Student: The target is a bacterial carrier domain-containing protein.

Its sequence: MPDARNLERLLTTLFSEQLNVQVPSVETDLIETGLVDSLTFVEFLAQLEEGFGIQVSLEDLEIDHFRTISRIAGFIATKTRHLAAEAPAKLRA

The starting nanobody: DVQLQASGGGSVQAGGSLRLSCVASQNLSDNDLRGWYRQVPGSQRERVALIWDEIKVVAGSVEGRFTISRDNAKNSIYLQMNNLKPEDSAVYYCRALEDRIYWGQGTQVTVSS

Co-folded model of the target and the binder:
Amino acid sequence: MPDARNLERLLTTLFSEQLNVQVPSVETDLIETGLVDSLTFVEFLAQLEEGFGIQVSLEDLEIDHFRTISRIAGFIATKTRHLAAEAPAKLRA
Amino acid sequence: DVQLQASGGGSVQAGGSLRLSCVASQNLSDNDLRGWYRQVPGSQRERVALIWDEIKVVAGSVEGRFTISRDNAKNSIYLQMNNLKPEDSAVYYCRALEDRIYWGQGTQVTVSS
Repeated sequence: MPDARNLERLLTTLFSEQLNVQVPSVETDLIETGLVDSLTFVEFLAQLEEGFGIQVSLEDLEIDHFRTISRIAGFIATKTRHLAAEAPAKLRA
Repeated sequence: DVQLQASGGGSVQAGGSLRLSCVASQNLSDNDLRGWYRQVPGSQRERVALIWDEIKVVAGSVEGRFTISRDNAKNSIYLQMNNLKPEDSAVYYCRALEDRIYWGQGTQVTVSS
């Protein structure tokens, strides 16, 4: 199973290094604080897809999924659950 | 200061195999996310394979042909590339995401028809 705490740590680094956003806690509301705005949201999603090898579909586009690092980690863990098998699994295109 | 060193590139005919290696010069956490990316001149860099925890992800274009693996004792990751095609020709870069993002210098892979 993907480790949500490890994902939170990796996400914190991704925000800092790739997006130049210092997020104070995994519970910080990224939308309400303005750390992620509407203009940067598309780039943010692209970085998640490239960084973790997931695909975000139109059905996944619920703002509450992405409101905090903790929620983003849960989303990634859900999208990658099937990839935790011992045998190699297909990427979802 | 951490450096990633990629090696194992070279020239091979279509259908052939290569194994890339990437070693980190200093200790990184066993829990970091590592991966392989590739780039053809004039194009955007694209993800090839990622590995973190028990998760391995491989791009659809190389599924069934490429396998990523990790040896934490050697602080290294590998990319086994089988049934290579000319469209796999690119500079391959390794990357680590942990406390920072680290990139290797790249290793050239050339696949001829």

Tutor: Every structure and binding outcome discussed here is a computational prediction, not a measurement.

Student: The first step is E98K in the binder's CDR3, numbering sequentially along the chain. E98 has a backbone hydrogen bond with target T13. What happens?

Tutor: The variant is a better predicted binder, so K98 is carried forward. The T13 bond stays, binder D32 gains a salt bridge with target R9, and binder R47 gains a backbone hydrogen bond with target E50, while binder V57 leaves target L91. The benefit seems indirect, since lysine adds no contact itself.

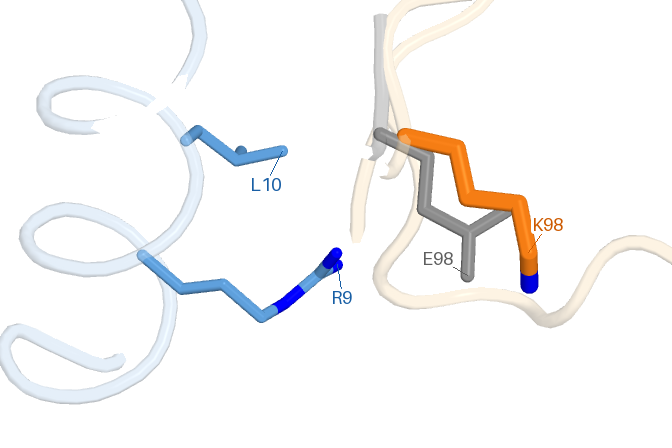
E98K near target R9 and L10, with the old side chain gray, the new one orange and target residues blue. Each close-up shows one of several predicted models, with close polar atoms joined by dashes; the discussion ignores those that don't recur across predictions.

Student: In CDR1, L33 rests against target L10 and F52. What does L33S do?

Tutor: It makes a much poorer predicted binder, with no reliable placement on the target. Serine is probably too small and polar to cover this hydrophobic patch.

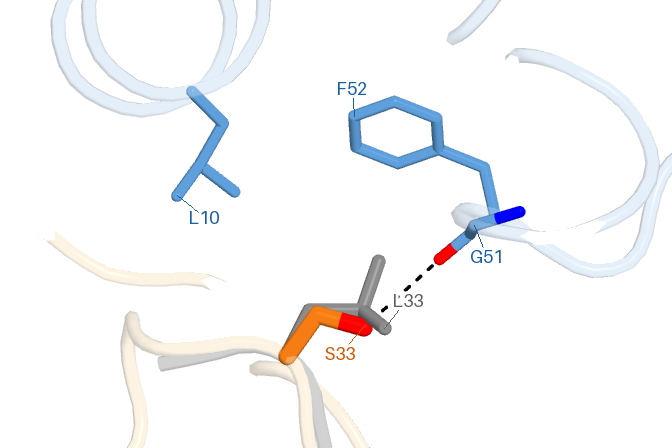
L33S beside target L10, G51 and F52.

Student: L50, in CDR2, also touches target F52. How about L50F?

Tutor: That is a far poorer predicted binder, and its position is uncertain. Phenylalanine is still hydrophobic, so its bulk or shape is the likely trouble.

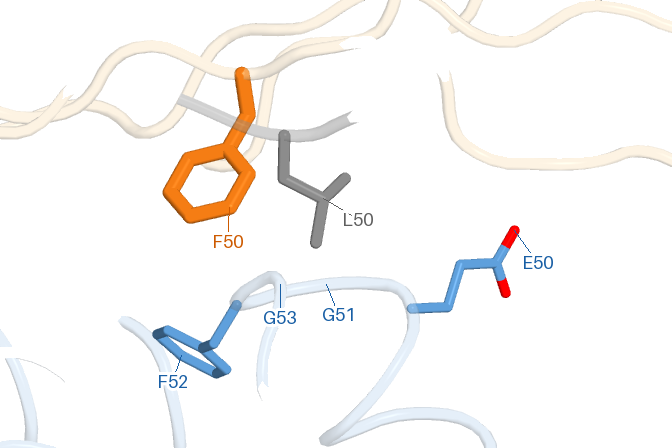
L50F with target E50, G51, F52 and G53.

Student: And V57T? This CDR2 valine lies against target G53 and L83.

Tutor: A better predicted binder results, and T57 joins K98 in the best design so far. Threonine only grazes target F52, G53 and L83. However, binder Y37 gains a hydrogen bond to the backbone of target E50, and binder E54 packs against target M1 and bonds to its backbone. A similarly sized, more polar side chain may let these residues settle.

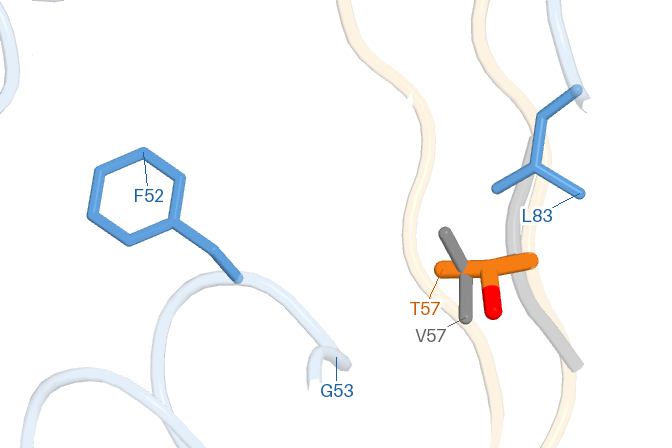
V57T next to target F52, G53 and L83.

Student: D32V replaces the CDR1 aspartate that pairs with target R9. How does it fare?

Tutor: It is a much poorer predicted binder. Valine finds no stable contact. Backbone hydrogen bonds from binder N31 to target R9 and binder I101 to target E17 vanish, as does binder L97's contact with target L14. The salt bridge probably helps steady the wider interface.

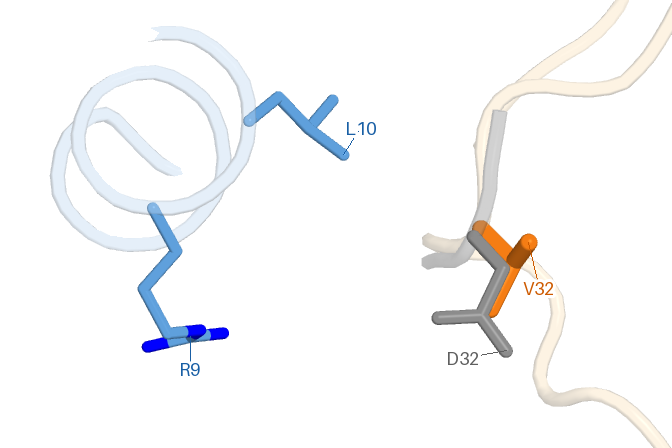
D32V near target R9 and L10.

Student: Its neighbour N31 touches target N6 and has backbone hydrogen bonds with N6 and R9. What about N31D?

Tutor: The predicted binder is about as good as before, so N31 stays. Aspartate keeps those contacts and adds a salt bridge with R9, while binder E54 stops packing against target M1. The extra charge pair brings no evident net gain.

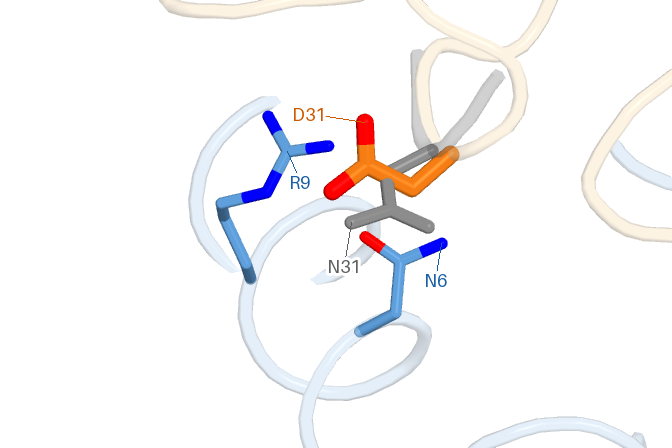
N31D with target N6 and R9.

Student: What does L50F do with T57 present? Binder L50 still sits against target F52.

Tutor: It again gives a far poorer predicted binder. The ring meets target G53 instead of F52. Some contacts appear elsewhere, but binder R47 leaves G53, binder L97 leaves target L14, and binder I101 loses its bond to target E17. Leucine apparently fits here better than the larger ring.

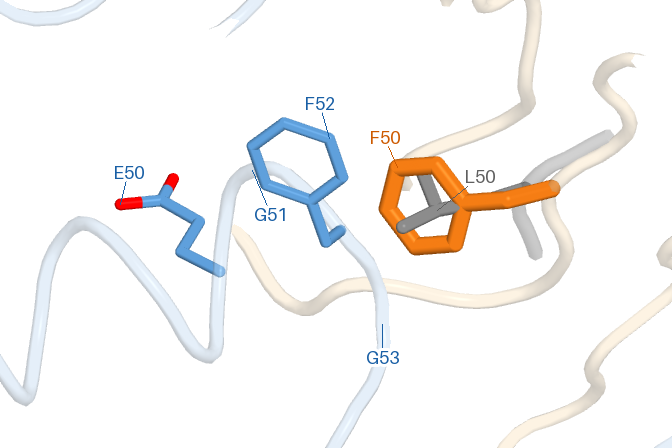
L50F alongside target E50, G51, F52 and G53.

Student: In CDR3, R100 packs against target E17 and forms a salt bridge with it. What follows from R100H?

Tutor: It is neither a better nor a poorer predicted binder, and R100 remains. Histidine touches E17 and hydrogen-bonds to it, while binder E54 loses its contacts with target M1. A hydrogen bond seems able to stand in for this salt bridge.

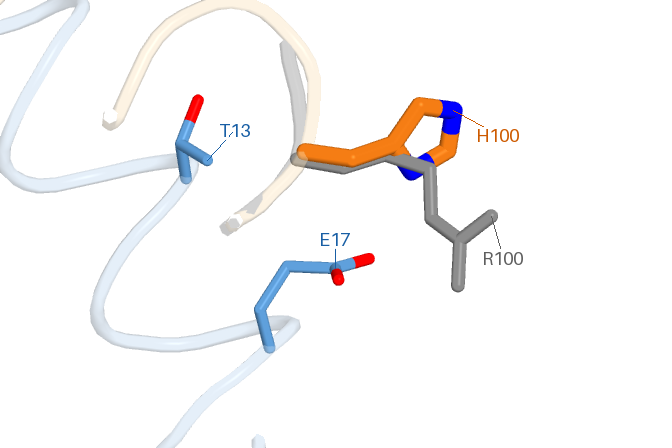
R100H near target T13 and E17.

Student: Binder D99 only brushes target T13. What does D99G give?

Tutor: A much poorer predicted binder. The nanobody docks differently, with G99 making a backbone hydrogen bond to target E50. The old contact does not explain this, though aspartate may help shape the loop.

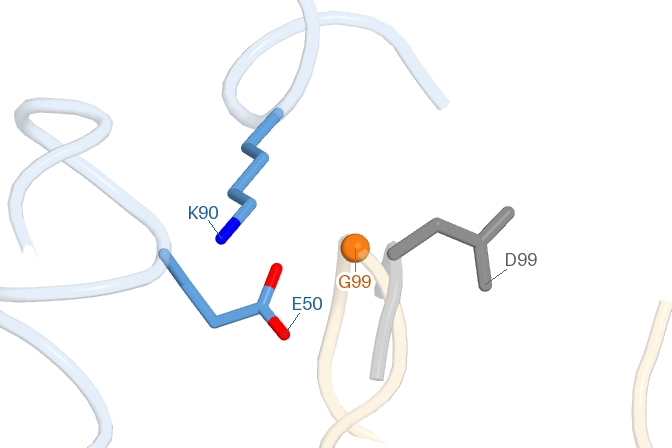
D99G with target E50 and K90, the old binder superimposed on the new pose.

Student: Binder I101 lies against target E17 and Q18, with a backbone hydrogen bond to E17. How does I101E turn out?

Tutor: This variant is a far poorer predicted binder and has no trustworthy docking arrangement. Glutamate probably sacrifices nonpolar packing while placing a negative charge beside acidic E17.

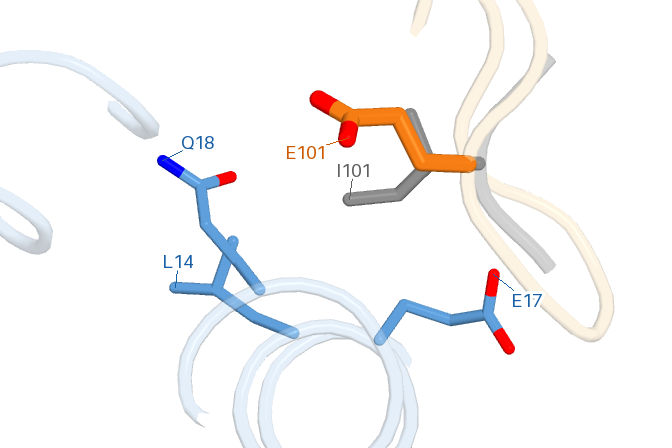
I101E overlaid on the earlier design's pose, with target L14, E17 and Q18.

Student: What about N31F, at the binder asparagine that contacts target N6 and R9?

Tutor: The mutation yields a much poorer predicted binder. The local contacts survive, but binder D53 trades its hydrogen bond with target N6 for packing against P2, and binder L97 leaves target L14. Since aspartate is tolerated here, the bulky nonpolar ring may be disturbing its surroundings.

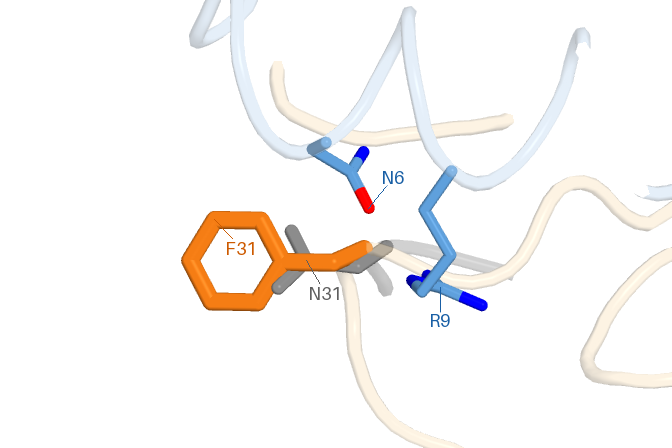
N31F beside target N6 and R9.

Student: Binder K98 has a backbone hydrogen bond with target T13. What happens with K98G?

Tutor: It is a better predicted binder and becomes the best design so far. The T13 bond persists, binder R95 gains a hydrogen bond to target Q18, and binder D99 forms a salt bridge with target R9. Binder I55 and L97 lose contact with target T80 and L14, respectively. Glycine's backbone freedom may help the loop position neighbouring side chains.

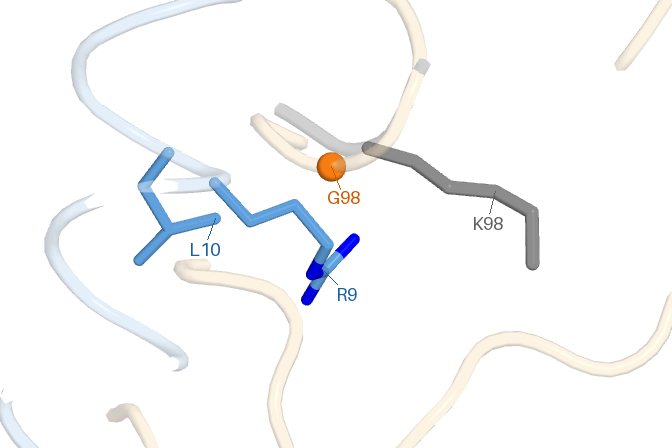
K98G near target R9 and L10.

Student: And D32G, where the binder's aspartate forms a salt bridge with target R9?

Tutor: There glycine makes a far poorer predicted binder. It only skims target R9 and L10, and the nanobody shifts, losing hydrogen bonds from binder D53 to target N6 and binder R95 to target Q18. Together with D32V, this suggests that the carboxylate matters.

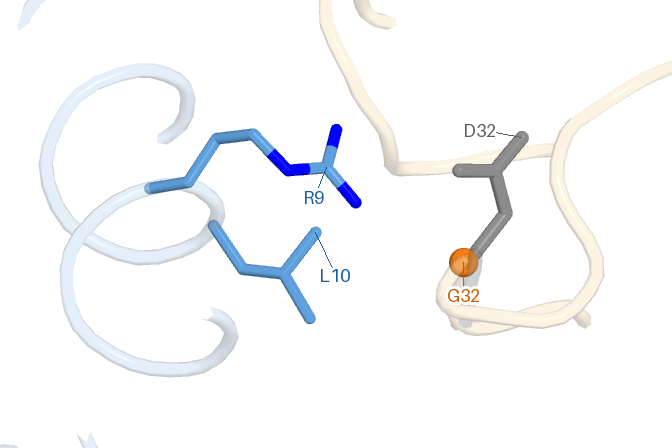
D32G with target R9 and L10.

Student: Binder L33 now rests on target F52. What does L33R do?

Tutor: The result is a much poorer predicted binder that cannot be placed reliably. Burying a charge against a hydrophobic surface is costly, so arginine and serine both point to a need for nonpolar packing here.

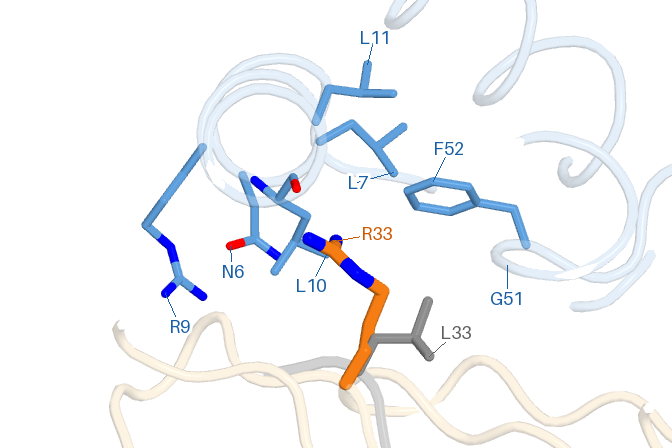
L33R overlaid on the earlier design's pose, amid target residues including L7, L10 and F52.

Student: In CDR3, R95 hydrogen-bonds to target Q18. How about R95Y?

Tutor: That gives a comparable predicted binder, so R95 is retained. Tyrosine makes only glancing contact with target L14 and Q18, while binder I55 regains target T80. The Q18 bond appears dispensable.

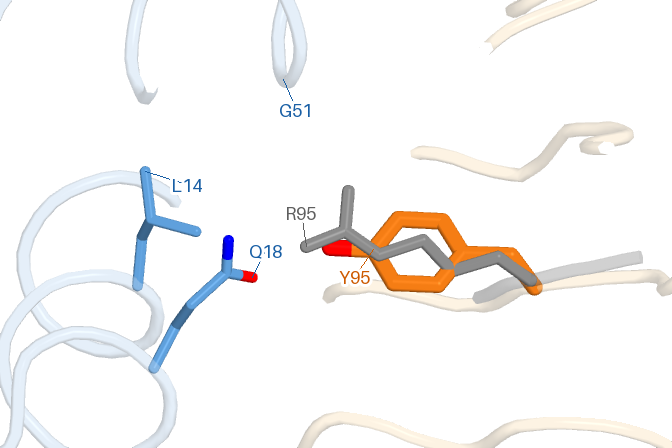
R95Y near target L14, Q18 and G51.

Student: Binder G98 has the backbone bond to target T13. What comes of G98H?

Tutor: A poorer predicted binder, so glycine stays. Histidine's backbone bond goes to target R9 instead, and binder D99 loses its salt bridge with R9. New contacts from binder N31, W52 and I55 apparently do not compensate. This fits the idea that the loop sits best without a side chain here.

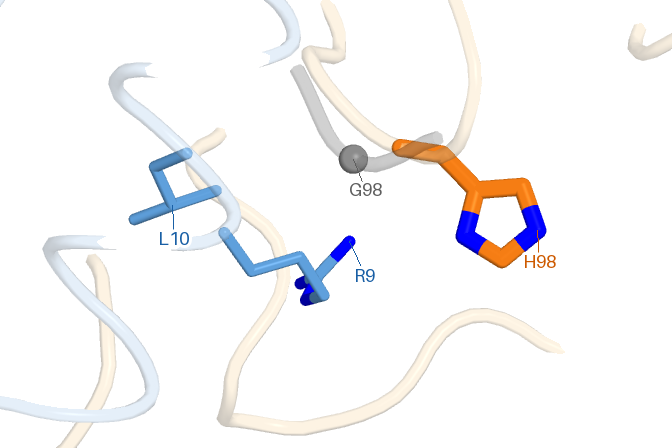
G98H beside target R9 and L10.

Student: Which design is best overall?

Tutor: The one with V57T+E98G, the glycine arriving by way of lysine. It is a far better predicted binder than the start, with a confidently modelled interface.

Its sequence: DVQLQASGGGSVQAGGSLRLSCVASQNLSDNDLRGWYRQVPGSQRERVALIWDEIKTVAGSVEGRFTISRDNAKNSIYLQMNNLKPEDSAVYYCRALGDRIYWGQGTQVTVSS

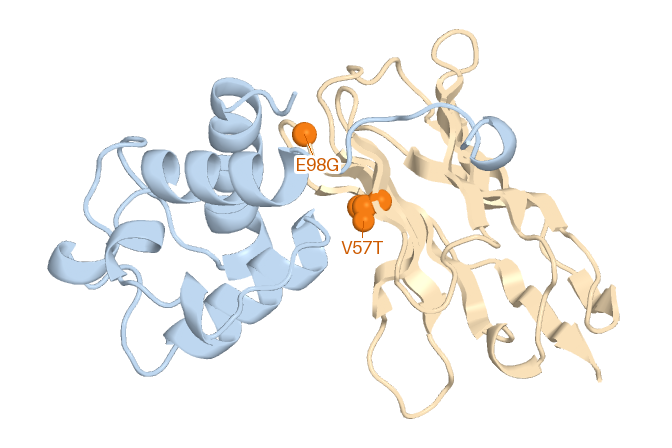
The final complex, with the target pale blue, the binder pale orange and the mutations V57T+E98G as orange spheres.

Student: So what does this target want from a binder?

Tutor: The predictions favor a hydrophobic core, with binder L33, L50 and W52 around target F52. Binder L97 covers target L10 and T13, and binder I55 meets target P2, L83 and A84. Leucine beats the alternatives tried at 33 and 50, whereas the case for W52, I55 and L97 rests on contacts alone.

Around that core, they favor binder D32 facing target R9, a small polar residue at binder position 31, and nonpolar I101 against target E17. Elsewhere in the binder they prefer threonine at 57, glycine at 98 and aspartate at 99, while 95 tolerates tyrosine and 100 tolerates histidine.

They argue against polar or charged residues at 33, phenylalanine at 31 or 50, removing the acid at 32, glycine at 99, and a negative charge at 101.